Substitutions in a nanobody directed at an archaeal OB domain

The surface covered by the starting nanobody lay mainly across the β-strands of an OB domain-containing protein from Candidatus Nanohaloarchaea. It combined small aliphatic and hydroxyl-bearing side chains with a neighbouring patch of charged residues. All structures and binding effects described here came from computational prediction, and none was measured at the bench.

Target sequence: MRNSRILIVASTFLLLLSVSSHEQIKETEIHDIQPQDIGEKLKIRGTVVSFSKYGATTMMTISDNTGILKAVSFDSNKRFSTGQRIEARGKVTMYEGKLEVVIDSVSRV

Starting nanobody sequence: QVQLVESGGGLVQPGRSLRLSCAASGYIDSDDVMAWYRQAPGKQRELVASINNNGVTYYADSVKGRFTISRDNGKNTVYLQMNSLKPEDTAVYYCNVDGNDYWGQGTQVTVSS

The predicted pose of the binder on its target:
């Protein structure tokens, strides 16, 4: 009886974790990002292949297995290096006729 | 969007070298990154090397020290010098550029004794 209640609570907790993870922003491959996605938030995983700072603005280029994408961060406190695997979350925008992502958050993978 | 044509692949013995070329037609922004990828049968395409307009490079660990990427911005051309080739380098090699959605046909590299 006590083990059944512990199992029920654990099962409910696992279900809540599963539901929470299901609501996460979709991981998107770079080649799937289209002009109709402008304004949408998405998540990409890739390698930082180029990185430059201009004042508080960070420009980086991210590559995954499908393509190459520019990403912009206005958070001057983030540290980046070439070769780093990252997960970037942000909003699809267009700059000078090319799609890019304005980053909300970046984490190491 | 640009069209990309890969060339220079072939059949070589292990330990030999090949030099791949990638010619882009159309406009390439001067600050765009160009990169090489490869895809072996039954595997996902993987990034091999990249170079920006300032000569900053990236290499996958599996090719570091053996492959060299270079770029001729006047001709919109990127190269991959592949030295000390191994059987695991066997793949179709593709190039692409920042923001480009379409891939070329690639060039086959086969390393076999």
């Amino acid at each position: 009886m006590r083990n059944s209640r512990i199992l029920i609570v654990a099962s409910t907790f696992l279900l809540l974790l599963s539901v929470s993870s299901h609501e996460q922003i979709k991981e998107t491959e770079i080649h799937d990002i289209q002009p109709q996605d402008i304004g949408e938030k998405l998540k990409i995983r890739g390698t930082v292949v180029s990185f430059s700072k201009y004042g508080a603005t960070t420009m980086m280029t991210i590559s995954d297995n499908t393509g190459i994408l520019k990403a912009v961060s206005f958070d001057s406190n983030k540290r980046f290096s070439t070769g780093q695997r990252i997960e970037a979350r942000g909003k699809v925008t267009m700059y000078e006729g090319k799609l890019e992502v304005v980053i909300d958050s970046v984490s190491r993978v | 969007q640009v069209q990309l044509v890969e060339s220079g692949g072939g059949l070589v013995q292990p330990g030999r070298s090949l030099r791949l070329s990638c010619a882009a037609s159309g406009y390439i922004d001067s600050d765009d990154v160009m990169a090489w990828y490869r895809q072996a049968p039954g595997k996902q395409r993987e990034l091999v090397a990249s170079i920006n307009n300032n000569g900053v490079t990236y290499y996958a660990d599996s090719v570091k020290g053996r492959f060299t990427i270079s770029r001729d911005n006047g001709k919109n051309t990127v190269y991959l010098q592949m030295n000390s080739l191994k059987p695991e380098d066997t793949a179709v090699y593709y190039c692409n550029v920042d923001g480009n959605d379409y891939w070329g046909q690639g060039t086959q590299v086969t390393v076999s004794s």

Residues are numbered sequentially along each chain, without an antibody numbering scheme. In the starting model, the nanobody's CDR1 placed Val33 against target Thr61 and Ile68, while Asp32 formed salt bridges with target Lys70 and Lys98. In CDR2, Asn52 hydrogen-bonded to target Ser50, and Tyr58 lay over target Thr47, Val49, Thr82 and Gly83. CDR3 met target Ile68 and Lys70, and framework residues covered the target loop around Asn65. Each variant was made from, and compared with, the best design so far, called the template. All substitutions were in the nanobody.

The first variant, p.Ser30Asp in CDR1, left predicted binding essentially unchanged. Neither serine nor aspartate made a lasting contact with the target, so the added charge apparently had no partner to attract or repel. The starting design remained the template.

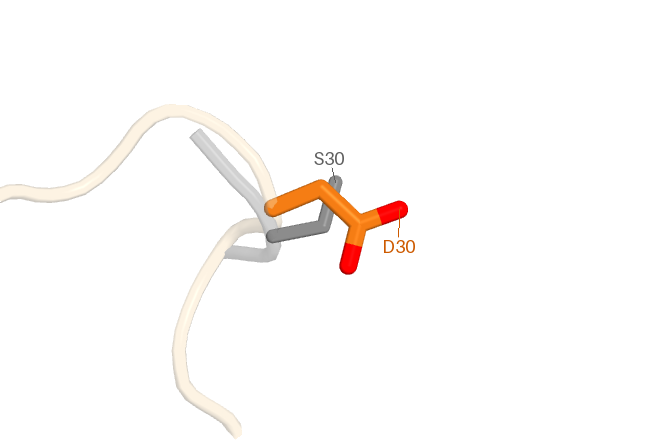
The p.Ser30Asp site, with no target residue near enough to draw; close-ups show old side chains in gray, new ones in orange and target residues in blue. The close-ups each come from a single predicted structure, whose polar contacts are dashed; only those that persist from model to model count as bonds in the text.

With p.Asp29Phe, also in CDR1, predicted binding was again about the same. The aspartate had sat near the like charge of target Glu96, whereas phenylalanine rested against target Lys98. Elsewhere, nanobody Gln44 gained a hydrogen bond to target Asn65, and nanobody Asp98 a salt bridge to target Lys98. These seemingly favorable changes brought no clear benefit, and the substitution was not kept.

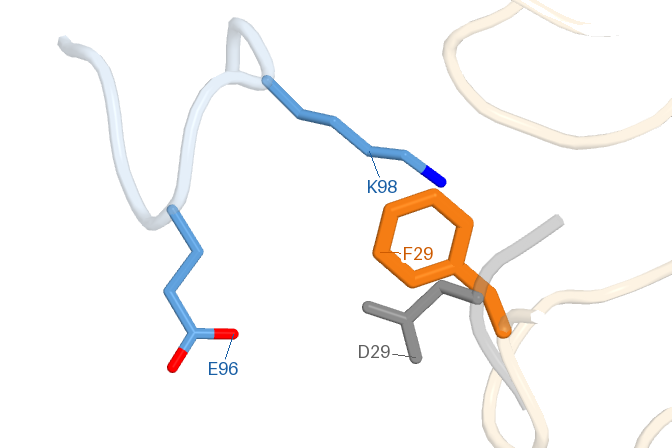
The p.Asp29Phe substitution beside target Glu96 and Lys98.

The CDR3 pair p.Gly99Leu and p.Asp101Ile made predicted binding stronger. The new leucine kept the glycine's backbone hydrogen bond to target Ile68, added one to target Leu99, and nestled among target Ile30, Ile33 and Leu99. Asp101 had only grazed target His31, but isoleucine lay against target Pro35, Met94 and Leu99. The nanobody shifted, and its Tyr37 lost contact with target Ser63, Asn65 and Gly67. Covering nonpolar surface probably outweighed that loss, although the two contributions could not be separated. This variant became the template.

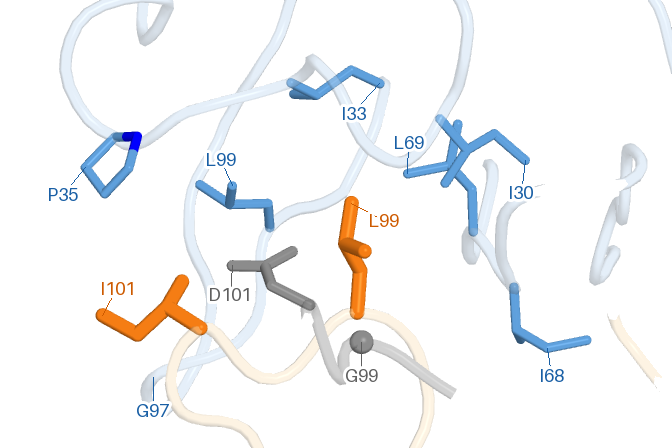
The p.Gly99Leu and p.Asp101Ile substitutions among target Ile30, Ile33, Pro35, Ile68 and Leu99.

Combining p.Asp98Trp with p.Asn100Gly in CDR3 gave much weaker predicted binding. Asp98 had formed a salt bridge with target Lys70, while Asn100 had only brushed target Gly97 and Lys98. The variant could not be placed reliably on the target, so its new contacts were unknown. Tryptophan may have been too bulky, or glycine may have loosened the loop. Neither was retained.

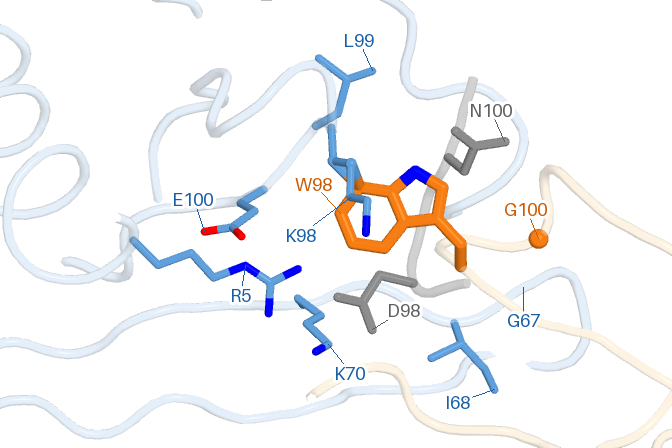
The p.Asp98Trp and p.Asn100Gly substitutions near target Ile68, Lys70, Lys98 and Leu99.

Predicted binding was also much weaker when p.Asp32Gln accompanied p.Asp98Trp, and no dependable complex emerged. Both aspartates had paired with target Lys70, and Asp32 with target Lys98 as well. Glutamine can form hydrogen bonds but cannot balance a lysine's charge. That loss, the bulk of tryptophan, or both could have been responsible, and the template stood.

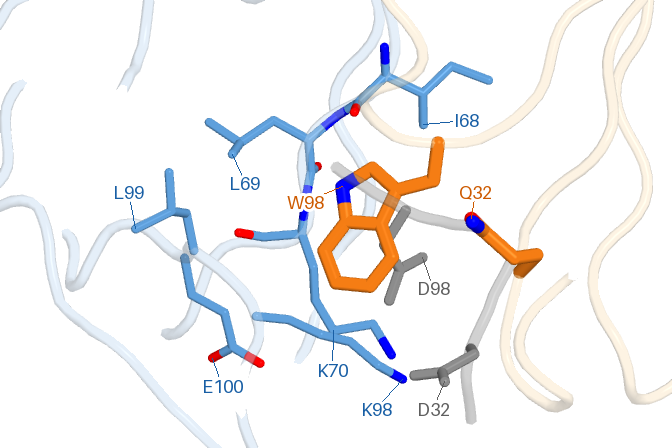
The p.Asp32Gln and p.Asp98Trp substitutions near target Ile68, Lys70 and Lys98.

A variant carrying p.Asp29Val and p.Asp32Gln in CDR1 showed far weaker predicted binding, with its orientation left uncertain, and was discarded. In this template Asp29 made only slight contact with target Lys98, and its position had already tolerated phenylalanine. Suspicion therefore fell on the loss of the Asp32 salt bridges, though that substitution was not tested alone.

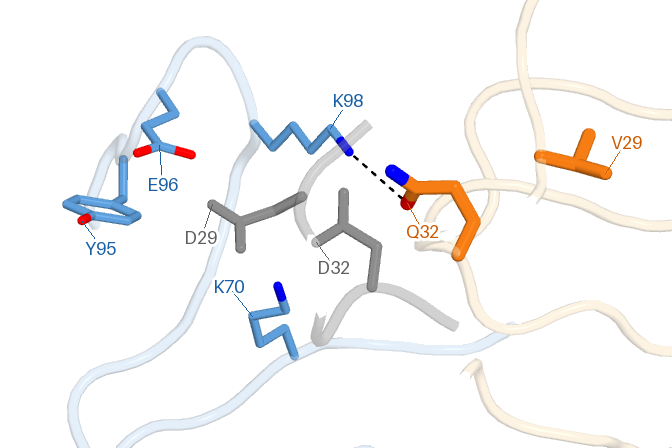
The p.Asp29Val and p.Asp32Gln substitutions near target Lys70, Glu96 and Lys98.

In CDR2, p.Ser50Thr together with p.Asn52Phe sharply weakened predicted binding. Nanobody Ser50 had lightly touched target Val49 and Ile68, and Asn52 had just reached target Ser50. Such faint contacts did not explain why the model no longer settled on a complex. Replacing a small polar amide with an aromatic ring was the more drastic change and perhaps the cause. The pair was dropped.

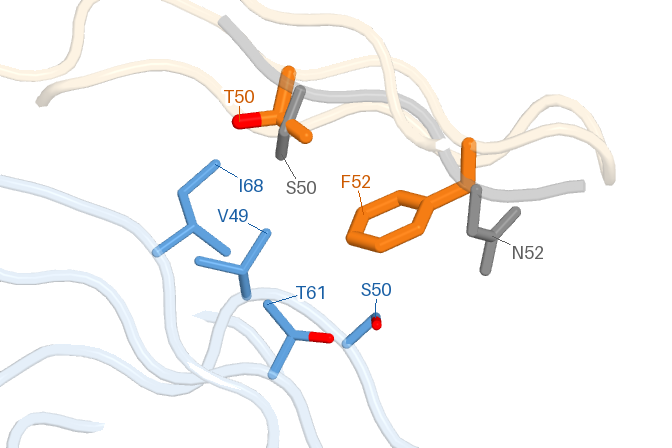
The p.Ser50Thr and p.Asn52Phe substitutions facing target Val49, Ser50, Thr61 and Ile68.

Next came p.Tyr58Thr in CDR2 and p.Val97Leu in CDR3, for which predicted binding was much weaker and no trustworthy arrangement was found. In the template, Tyr58 only skimmed target Val49 and Ser63, and Val97 was at the edge of contact with target Lys98. The contacts offered little explanation, although threonine cannot span the surface that an aromatic ring can. The template was unchanged.

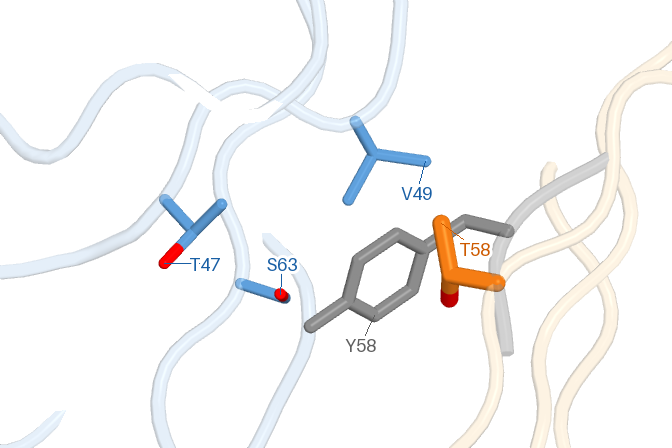
The p.Tyr58Thr substitution near target Thr47, Val49 and Ser63.

The combination of p.Asp29Ser in CDR1 and p.Leu99Gly in CDR3 produced much stronger predicted binding. Serine, like the aspartate, made only marginal contact with target Lys98. The restored glycine gave up the leucine's nonpolar contacts and the backbone bond to target Ile68, but kept the one to target Leu99. Nanobody Ile101 lost target Met94, while other nanobody residues gained partners: Tyr27 made a backbone hydrogen bond to target Lys98, Val33 met target Val49, and Asn52 bonded to the backbone of that valine.

Removing the leucine may have let the loops seat more closely, and removing the charge may have helped near target Glu96, but neither effect was isolated. The result did suggest that leucine had not been essential to the earlier gain. The new template carried Ser29 and Ile101, with glycine back at position 99.

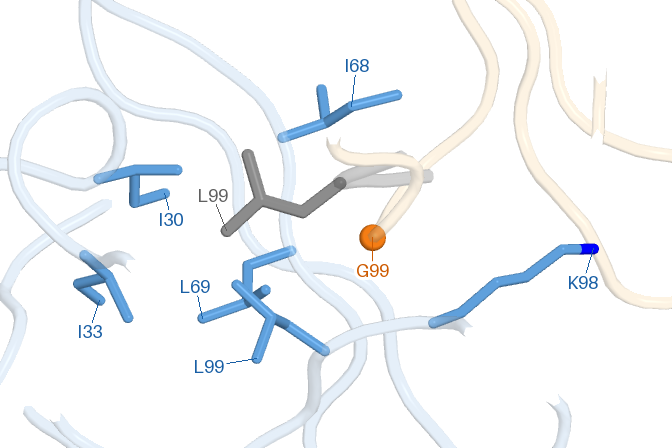
The p.Leu99Gly substitution near target Ile30, Ile33, Ile68 and Leu99.

Introducing p.Tyr58Lys and p.Asp98Gln left predicted binding far weaker, without a credible docked structure. In the new template, Tyr58 covered target Thr47, Val49 and Gly83 and hydrogen-bonded to the Gly83 backbone. Asp98 hydrogen-bonded to target Thr61 and fitted against it and target Ile68, Leu69 and Lys70. A flexible, charged lysine was probably a poor replacement for the ring, and glutamine may have been too long for the other site. Both were set aside.

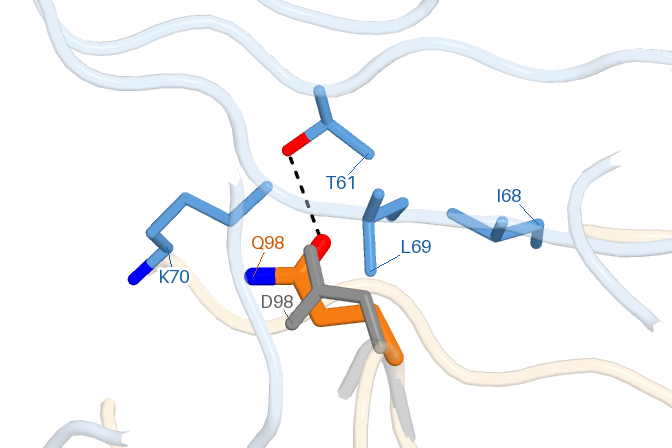
The p.Asp98Gln substitution among target Thr61, Ile68, Leu69 and Lys70.

For the CDR2 pair p.Asn52Thr and p.Tyr58Phe, predicted binding was much weaker too. Threonine lost the asparagine's hydrogen bond to the target Val49 backbone and scarcely reached target Ser50. Phenylalanine preserved the ring contacts but lacked the hydroxyl that had bonded to target Gly83. The nanobody moved: its Tyr37 regained bonds to target Ser63 and Gly67, its Tyr27 exchanged target Lys98 for Glu96, and its Asp31 lost target Tyr54. Either missing CDR2 hydrogen bond might have mattered, and the variant was not adopted.

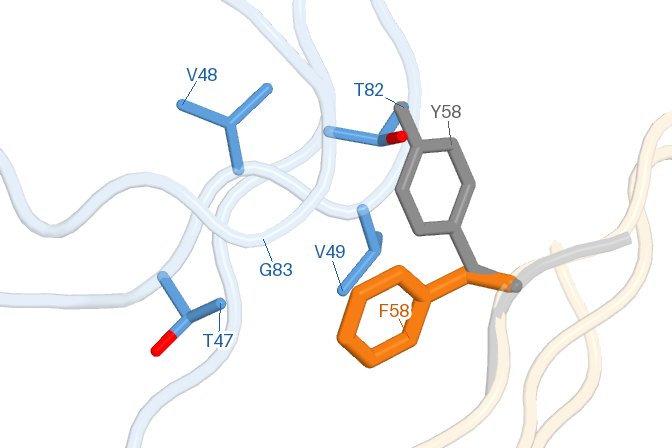
The p.Tyr58Phe substitution near target Thr47, Val49, Thr82 and Gly83, with the old nanobody laid onto the new pose.

On its own, p.Asn52Ile made predicted binding much weaker. Isoleucine could not hydrogen-bond to the target Val49 backbone and made only glancing contact with target Ser50. Nanobody Tyr27 lost its bond to target Lys98, Asp31 its packing against target Tyr54, and Tyr58 its contact with target Val49, although Asp31 gained a backbone bond to target Lys70. This single change suggested that the asparagine amide helped position the wider interface, and Asn52 stayed.

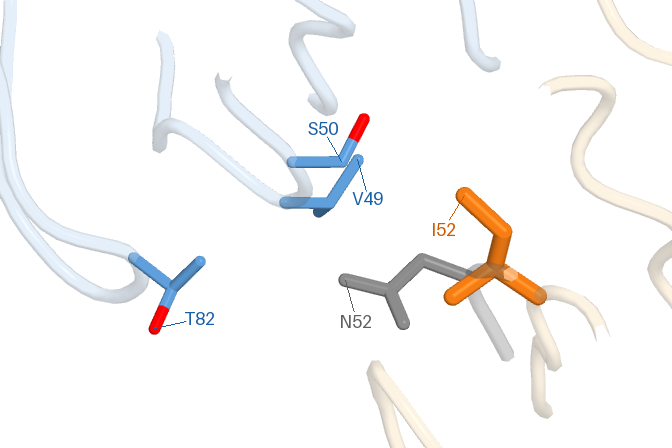
The p.Asn52Ile substitution beside target Val49, Ser50 and Thr82.

Little happened to predicted binding when p.Ser50Thr in CDR2 was paired with p.Ile101Met in CDR3. Threonine remained as peripheral to target Val49 and Ile68 as serine had been. Methionine kept the contacts with target Pro35 and Leu99 and also reached target Met94, so this patch seemed to accept either nonpolar side chain. The tolerance of threonine also pointed to phenylalanine at position 52 as the likelier problem in the earlier pair. The template was retained.

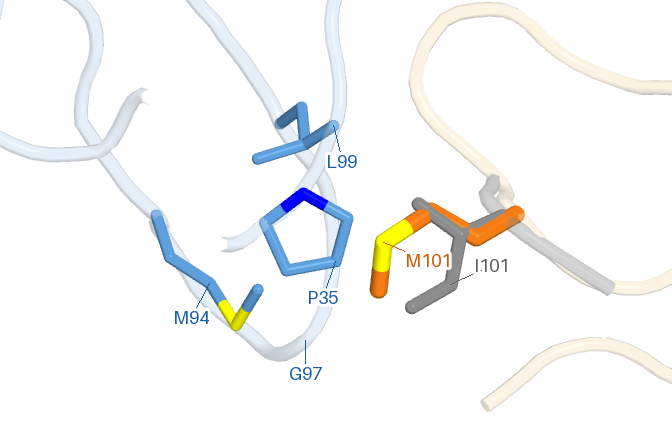
The p.Ile101Met substitution against target Pro35, Met94 and Leu99.

The adjacent CDR3 substitutions p.Val97His and p.Asp98Glu resulted in far weaker predicted binding and an unresolved binding position. Val97 had been only loosely in touch with target Ile68 and Lys98, whereas Asp98 fitted closely beside target Thr61. Glutamate preserved the charge, so its extra length may have crowded the site, though histidine could equally have disturbed the loop. Neither was carried forward.

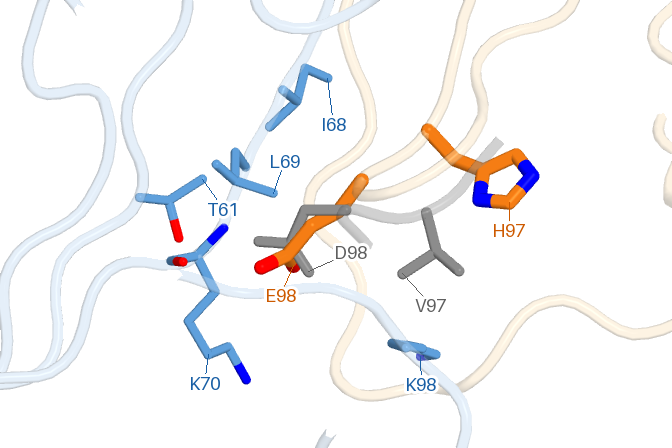
The p.Val97His and p.Asp98Glu substitutions near target Thr61, Ile68, Lys70 and Lys98.

Placing aromatic residues in CDR1 and CDR2, through p.Asp32Tyr and p.Asn52Trp, weakened predicted binding greatly, and the model gave no convincing complex. The pair removed the carboxylate that had bridged target Lys70 and Lys98 and the amide that had bonded to the target Val49 backbone. Large rings probably could not replace those polar interactions, and the template was kept.

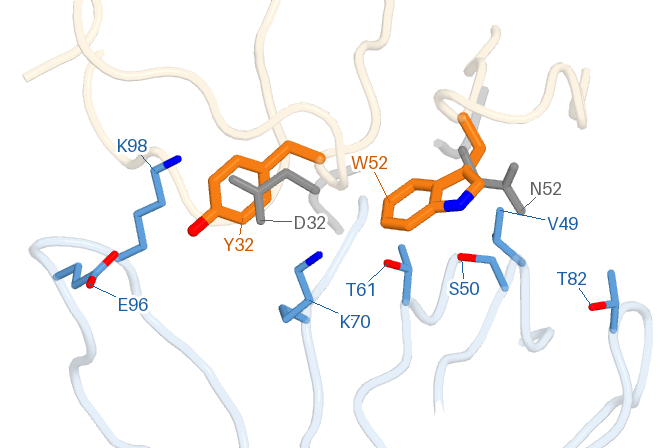
The p.Asp32Tyr and p.Asn52Trp substitutions near target Val49, Ser50, Lys70 and Lys98.

With p.Asp98Pro alone in CDR3, predicted binding became much stronger. Proline gave up the hydrogen bond to target Thr61 and the contact with target Lys70, yet still fitted against target Thr61, Ile68 and Leu69. Nanobody Ala35 now met target Ile68, and Tyr27 bonded to target Glu96 instead of Lys98. Nanobody Asp31 and Asn52 lost their packing against target Tyr54 and Ser50, respectively. The compact ring probably suited this largely nonpolar site, avoided burying a charge and stiffened the loop. It also suggested that size, more than charge, had counted against the other replacements here. The substitution was kept.

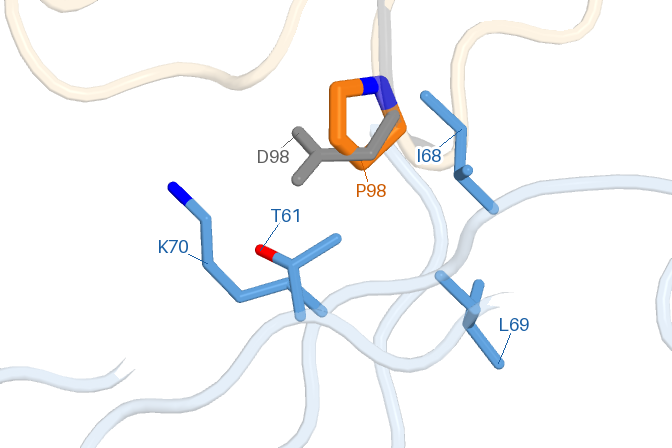
The p.Asp98Pro substitution among target Thr61, Ile68, Leu69 and Lys70.

This variant was the best overall. It differed from the starting nanobody by p.Asp29Ser, p.Asp98Pro and p.Asp101Ile, and had a confidently modelled interface and much stronger predicted binding.

Final nanobody sequence: QVQLVESGGGLVQPGRSLRLSCAASGYISSDDVMAWYRQAPGKQRELVASINNNGVTYYADSVKGRFTISRDNGKNTVYLQMNSLKPEDTAVYYCNVPGNIYWGQGTQVTVSS

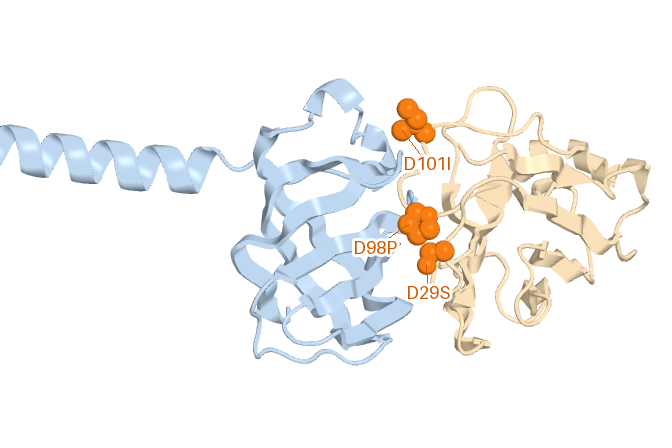
The final complex, with the target in pale blue, the nanobody in pale orange and side chains that differ from the start as orange spheres.

The predictions favored compact nonpolar residues over the centre of this surface, with nanobody Pro98 against target Thr61, Ile68 and Leu69, supported by Val33 and Ala35. They also favored isoleucine or methionine at nanobody position 101, covering target Pro35 and Leu99, and the best designs had glycine at position 99, bonded backbone to backbone with target Leu99. Around this centre, the preferred polar partners were Asn52 for the target Val49 backbone, an acidic Asp32 for target Lys70 and Lys98, and Tyr58, with its ring over target Thr47 and Val49 and its hydroxyl at target Gly83. The evidence was firmest for Pro98 and Asn52, since positions 32, 58, 99 and 101 were changed only in pairs.

Nanobody positions 29, 30 and 50 appeared more permissive. The changes to avoid, according to the predictions, were long or bulky side chains at position 98, replacement of Asn52 or Tyr58, and loss of the negative charge at position 32.